Mutating a nanobody against an Actinoplanes anti-sigma factor antagonist

Target, the Actinoplanes anti-sigma factor antagonist: MRITTRHDDDATRLVLAGDLDMATTAVLDDSVTAVLTTTRPRRLVIDAEGLAFCDSSGIHALMRARDRAQRQGTSFVVANPVGIARRTLEITGLLDVLTTATPPAES

Starting nanobody, numbered sequentially along the chain: EVQLVESGGGVVQPGGSLRLSCVASRIISDSSIFAWYRQTPGNQRDWLATILGGTSTFYADSVKGRFTVSRDNAKNTVYLQMNSLRPEDTALYYCRDLDDFYWGQGTLVTVSS

Predicted structure:
Amino acid sequence: MRITTRHDDDATRLVLAGDLDMATTAVLDDSVTAVLTTTRPRRLVIDAEGLAFCDSSGIHALMRARDRAQRQGTSFVVANPVGIARRTLEITGLLDVLTTATPPAES
Amino acid sequence: EVQLVESGGGVVQPGGSLRLSCVASRIISDSSIFAWYRQTPGNQRDWLATILGGTSTFYADSVKGRFTVSRDNAKNTVYLQMNSLRPEDTALYYCRDLDDFYWGQGTLVTVSS
């Protein structure tokens, strides 16, 4: 798992490449932590176009990121899921949850 | 491998209620992701509801407000409470652990007047 961070206006985009599973969820967790504690953007976008694989551990990591962003008032969305990773999100019913942007908090 | 056994199906009038149970053969925890599905003959299984973590629940639009998923980890059981049942809810109902590649036989729900 490799993550490239891009900043644009009031958004931060984490560009994922590779597998999100039990061996690699810490890479995502650490990147989300850095974004939410240092950058504090209005919007956090997880770009999943390069996400090749995602299992239950990966889903939990995405849901943790969503929950942490929401608690801080940061809008969260997963963008561009494709292939096998997209199908995993579909079969669990979580594709719409993760690909619908959460509203940012007013504060 | 987790084996899940669905039960609680039956015949009910429109507007009625049923509670489905899904008993796991292994100890389940908040780290498990469980989902309910249904299938009519000749069609693919449709996703209905997902529970992850202790209390995080998600629903298909067709069942929001009528169905409630819950779990009791002490009993290794996941539940689907179905209220305000309609004839189109007639189907074979399945539960599944996300990481489980096994589908059980399901439990049949028939809603007819």

The structures and binding effects described here may be plausible, but all are predictions and none has been measured.

1. The Ser31→Tyr, Ile33→Ala, Phe58→Lys variant is predicted to lose much of its affinity relative to the template, meaning the best design so far, here the starting nanobody. In the template's CDR1, the Ser31 backbone hydrogen-bonds to target His60, and Ile33 rests against target Ser56, Ile59 and His60. In CDR2, Phe58 covers target Met63, Leu94 and Val97. The variant has no reliable bound model, and the loss cannot be assigned to any one mutation.

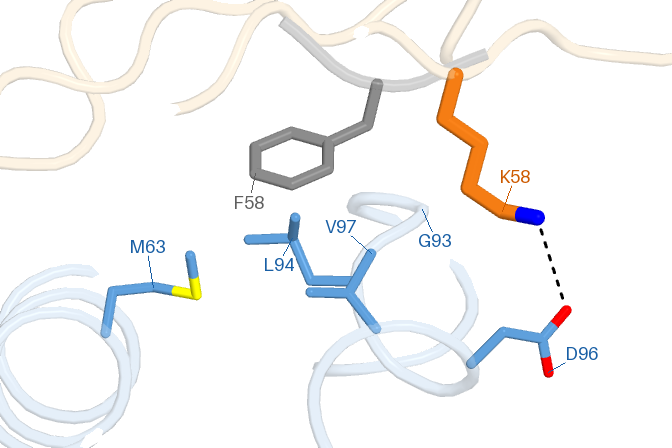
Phe58→Lys near target Met63, Leu94 and Val97, with the old side chain in gray, the new one in orange and target residues in blue. Throughout, dashed lines are the polar contacts of just the one model drawn; the text counts only contacts that most of the models share.

2. The predicted consequence of Phe58→Lys alone is greatly weakened binding. Target Met63, Leu94 and Val97 form a hydrophobic patch well suited to an aromatic ring. Lysine offers a thin, flexible chain with a charge that is costly to bury, which may be why no convincing complex emerges.

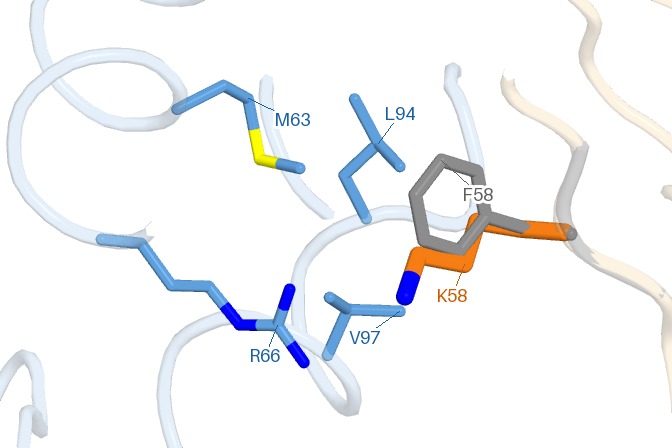
Phe58→Lys laid onto the template's pose, with target Met63, Arg66, Leu94 and Val97.

3. With Leu52→Asn included, the binder is expected to fall far behind the template. Leu52, in CDR2, lies against target His60 and Met63. Asparagine is similar in size but polar, and its placement is uncertain. This spot probably needs a nonpolar surface against the methionine.

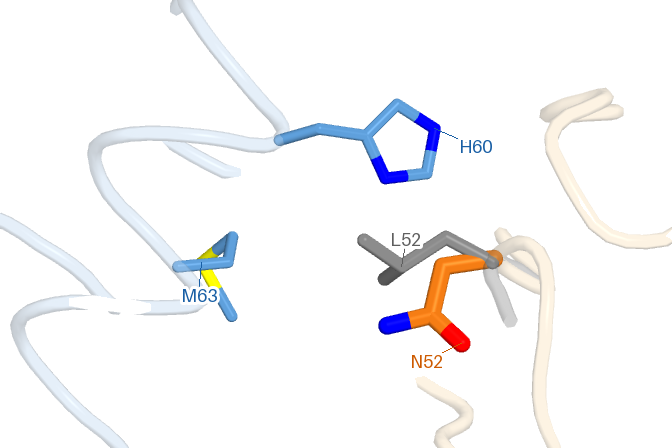
Leu52→Asn overlaid on the template's pose, beside target His60 and Met63.

4. The Phe58→Leu, Asp99→Trp variant is predicted to lose a great deal of affinity. It removes both the ring over the target's hydrophobic patch and the CDR3 carboxylate that hydrogen-bonds to target Ser56. Either mutation could be responsible, and the model is too uncertain to show new contacts.

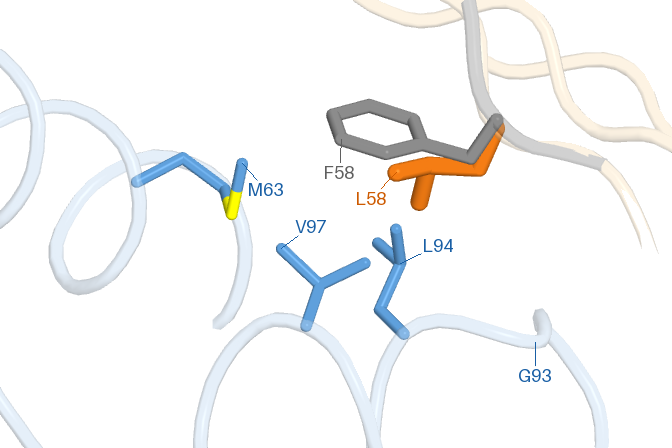
Phe58→Leu laid onto the template's pose, with target Met63, Gly93, Leu94 and Val97.

5. Together, Thr50→His and Phe58→Val lead to much weaker computed binding, with no dependable bound structure. Thr50, in CDR2, hydrogen-bonds to the backbone of target Thr92. Histidine may be too bulky to reproduce that bond, while valine may be too short to span the patch that Phe58 covers.

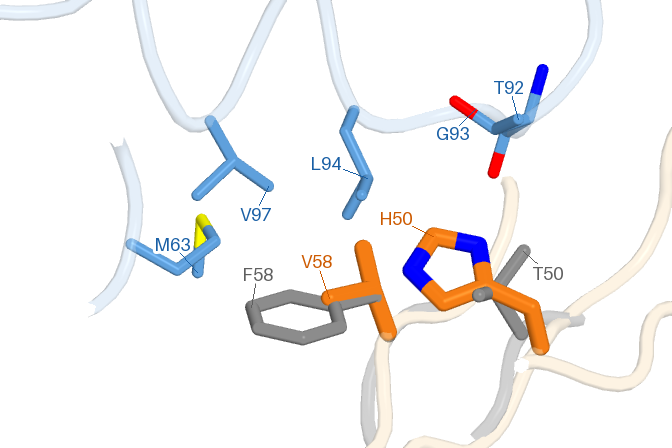
Thr50→His and Phe58→Val overlaid on the template's pose, near target Met63, Thr92, Leu94 and Val97.

6. As long as Phe58→Leu is included, even by itself, the binder is expected to underperform the template by a wide margin. Leucine is still hydrophobic, yet the model cannot place this variant with confidence. Target Met63, Leu94 and Val97 appear to need the breadth of a flat ring as well.

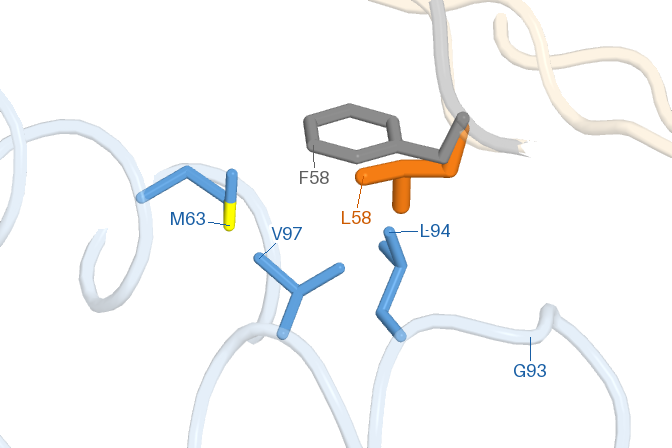
Phe58→Leu on its own, laid onto the template's pose beside target Met63, Leu94 and Val97.

7. The Leu98→Asn variant is predicted to give up much of the template's affinity. Leu98, in CDR3, nestles against target Ser56 and Thr92, and asparagine yields no trustworthy arrangement there. Although both target residues carry hydroxyls, the binder's job here seems to be filling space with a nonpolar side chain.

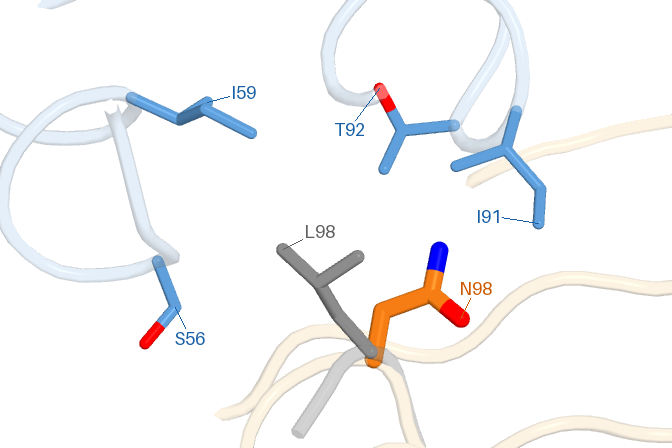
Leu98→Asn overlaid on the template's pose, among target Ser56, Ile59, Ile91 and Thr92.

8. The modelled consequence of Gly53→Asp, Phe58→Leu and Arg96→Asn is weakened binding. In the template, Gly53 in CDR2 only grazes target His60, and Arg96 in CDR3 only brushes target Ile91. Losing the ring at position 58 is the likeliest cause. The drop is milder than with Phe58→Leu alone, but without a reliable complex, contacts cannot explain why.

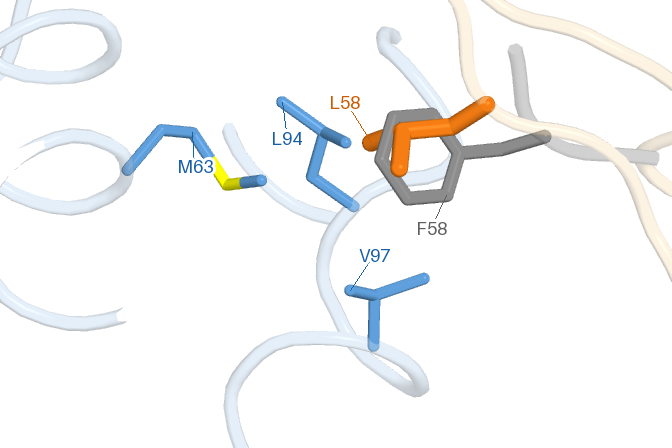
Phe58→Leu with target Met63, Leu94 and Val97.

9. With Ile33→Asn, the binder is expected to trail the template badly, and its bound position becomes uncertain. Ile33 sits against Ser56, Ile59 and His60 on a target helix. An amide there would probably give up hydrophobic contact with Ile59 and shed water for little return.

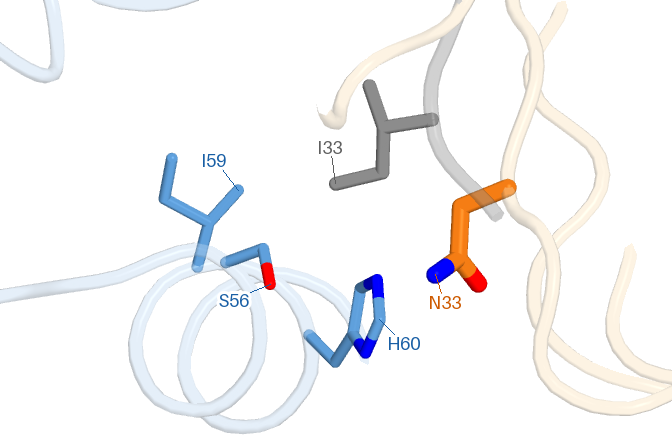
Ile33→Asn next to target Ser56, Ile59 and His60.

10. The Ser31→Met variant is predicted to gain affinity for the target. The backbone hydrogen bond to target His60 survives, and the longer side chain now leans against target Ser57 and His60. The gain likely comes from adding contact surface while keeping the existing bond. This variant becomes the template.

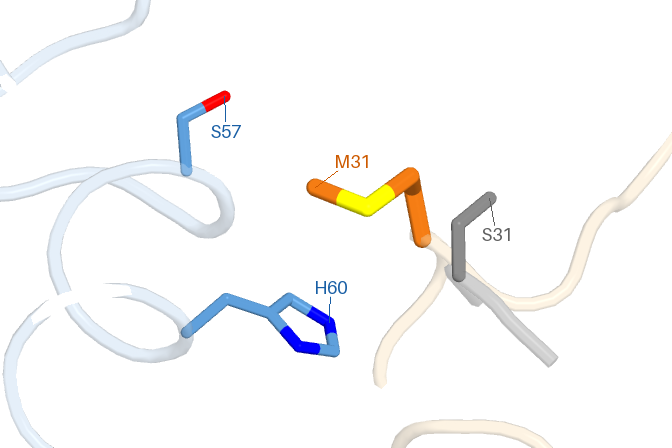
Ser31→Met beside target Ser57 and His60.

11. The predicted consequence of Thr55→Asp with Phe58→Tyr is strengthened binding. Tyrosine keeps an aromatic ring on target Met63, Leu94 and Val97, while binder position 55, in CDR2, makes no lasting contact before or after. Nearby, the backbone of binder Gly53 gains a hydrogen bond to target His60, and binder Leu52 loses its contact with that histidine. A small shift of the loop may be what helps, but neither mutation can take the credit alone. Both are carried forward.

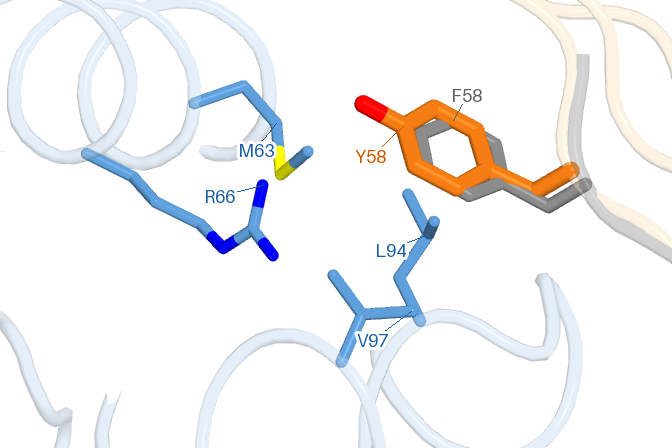
Phe58→Tyr with target Met63, Arg66, Leu94 and Val97.

12. When Met31→Ile and Asp99→Asn are included, the binder is expected to underperform the template. Ile31 touches target Ser56, Ser57 and His60, where Met31 in this template touches only His60. Asn99, however, loses the hydrogen bonds that Asp99 makes to the side chain and backbone of target Ser56. Other contacts shift too: binder Tyr37, for instance, stops resting on target Ile91 and bonds to the backbone of target Glu90. The lost Ser56 bonds are a plausible cause, since an amide is a weaker acceptor than a carboxylate. The template is unchanged.

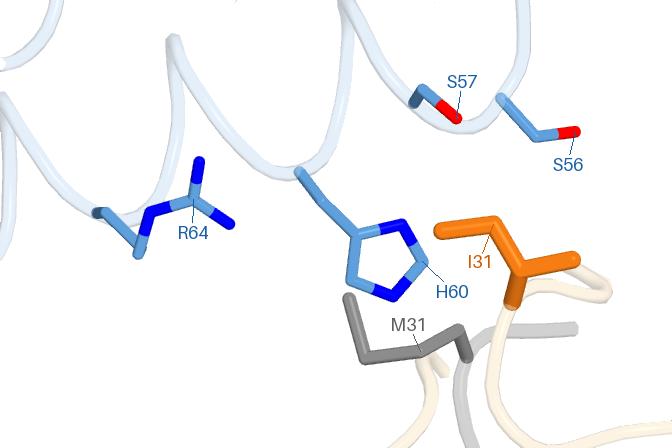
Met31→Ile near target Ser56, Ser57, His60 and Arg64.

13. The Leu98→Ile variant is predicted to gain affinity. In the current template, Leu98 reaches target Ser56, Ile59, Thr88 and Thr92, whereas Ile98 keeps only Ser56 and Thr92, so the contacts do not explain the gain. Unlike asparagine, isoleucine remains nonpolar, and its branching near the backbone may fit more comfortably. Ile98 joins the template.

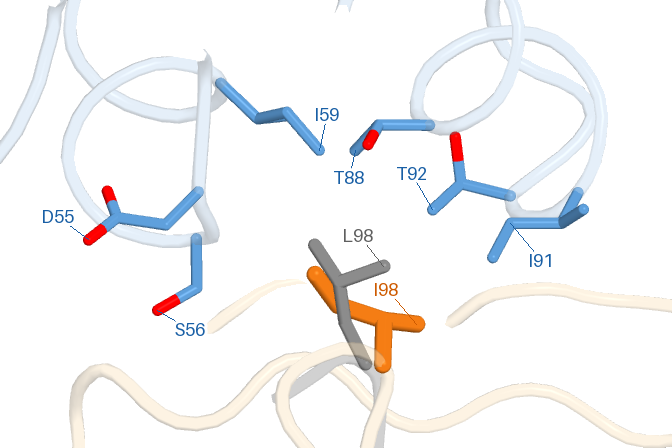
Leu98→Ile among target Ser56, Ile59, Thr88 and Thr92.

14. Combining Ile33→Thr with Tyr58→Phe results in sharply weakened binding in the model. Phe58 meets the same three target residues as Tyr58. Thr33 trades isoleucine's fit against target Ser56, Ile59 and His60 for a hydrogen bond to Ser56. Binder Met31 also gains a backbone bond to that serine, while binder Asp99 loses a bond to it. Given the Ile33→Asn result, position 33 is the stronger suspect, though this pair does not isolate it. Neither mutation is kept.

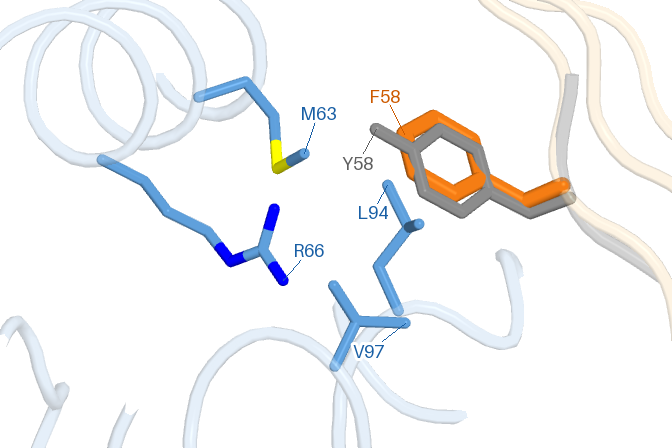
Tyr58→Phe with target Met63, Arg66, Leu94 and Val97.

15. As long as Leu52→Ile, Gly53→Thr and Gly54→Glu are included, the binder is expected to outbind the template. Leu52 touches only target Met63 at this stage, while Ile52 reaches His60, Met63 and Leu94. Thr53 gives up the backbone hydrogen bond to His60 and merely skims it, and position 54 has no persistent contact as either residue. Broader nonpolar contact at position 52 is a reasonable explanation, although the mutations are not tested separately. All three enter the template.

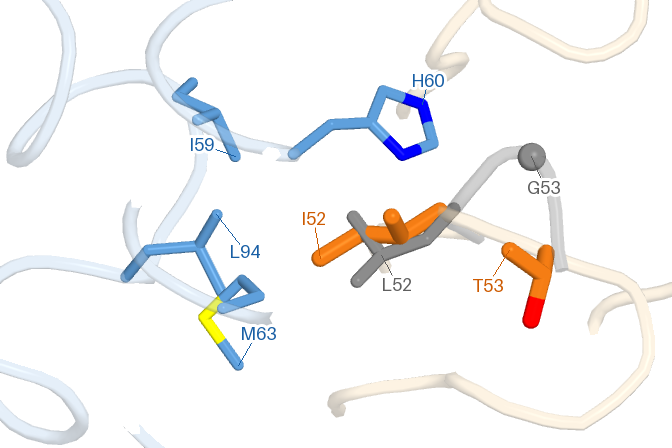
Leu52→Ile and Gly53→Thr near target Ile59, His60, Met63 and Leu94.

16. The Asp30→Thr, Ile52→Gln variant is predicted to suffer a large loss of affinity. Position 30, in CDR1, loses only a faint contact with target His60. Gln52 still touches target His60 and Met63 and adds a hydrogen bond to the histidine, but no longer reaches Leu94. Together with Leu52→Asn, this suggests that an amide is a poor substitute for hydrocarbon here, even when it finds a partner. The template stays as it is.

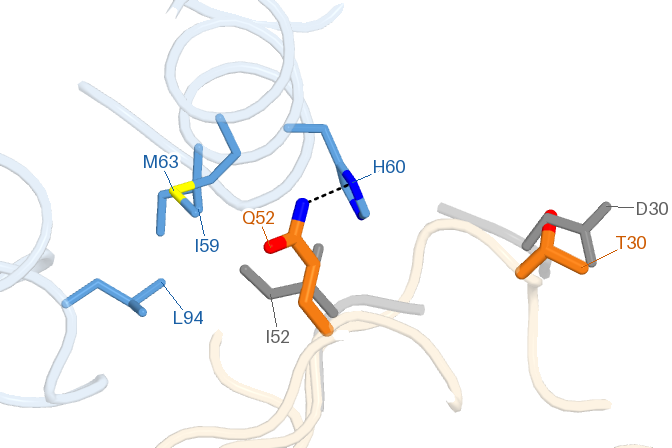
Ile52→Gln and Asp30→Thr, with target Ile59, His60, Met63 and Leu94.

17. The computed consequence of Thr50→Tyr is greatly weakened binding, with no credible bound model. The short threonine hydrogen-bonds to the backbone of target Thr92, whereas tyrosine holds its hydroxyl at the far end of a large ring. As with histidine in variant 5, crowding is a likely problem.

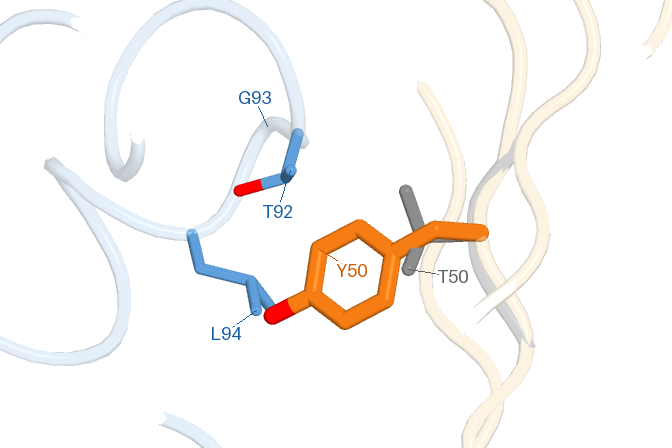
Thr50→Tyr laid onto the template's pose, near target Thr92, Gly93 and Leu94.

The best design overall is variant 15, which carries Ser31→Met, Leu52→Ile, Gly53→Thr, Gly54→Glu, Thr55→Asp, Phe58→Tyr and Leu98→Ile. It has a confidently modelled interface and is predicted to bind far better than the starting nanobody.

Final nanobody: EVQLVESGGGVVQPGGSLRLSCVASRIISDMSIFAWYRQTPGNQRDWLATIITEDSTYYADSVKGRFTVSRDNAKNTVYLQMNSLRPEDTALYYCRDIDDFYWGQGTLVTVSS

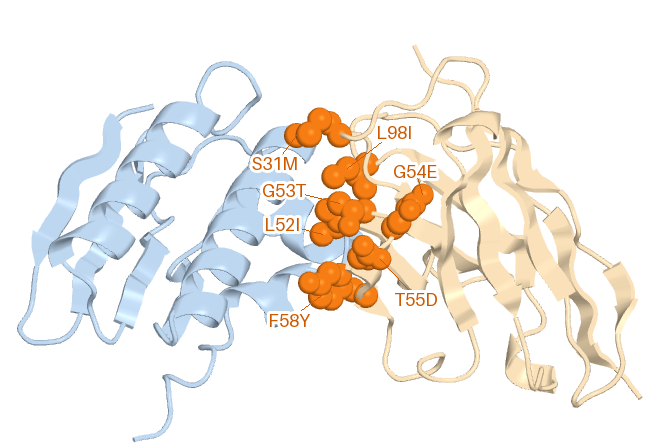
The whole final complex, with the target in pale blue, the binder in pale orange and the side chains that differ from the start as orange spheres.

Against this largely helical site, the predictions favor a nonpolar core of well-fitted side chains. Binder position 58 needs an aromatic ring over target Met63, Leu94 and Val97, with tyrosine in the best design. Positions 33, 52 and 98 favor branched hydrocarbon, and all end as isoleucine: Ile33 against target Ser56, Ile59 and His60, Ile52 against His60, Met63 and Leu94, and Ile98 against Ser56 and Thr92. At position 31, methionine adds contact with target Ser57 and His60 while keeping the backbone bond.

The predictions also favor keeping the hydrogen bonds around that core. Binder Thr50 and framework Trp47 bond to the backbone of target Thr92, and framework Tyr37 to that of Ile91, although the two framework residues are never mutated here. Binder Asp99 bonds to target Ser56 and seems worth retaining despite the like charge of target Asp55 nearby. The changes to avoid, according to the models, are polar side chains at 33, 52 or 98, nonaromatic ones at 58 and bulky rings at 50. A new hydrogen bond appears to be poor compensation for lost hydrophobic contact on this target.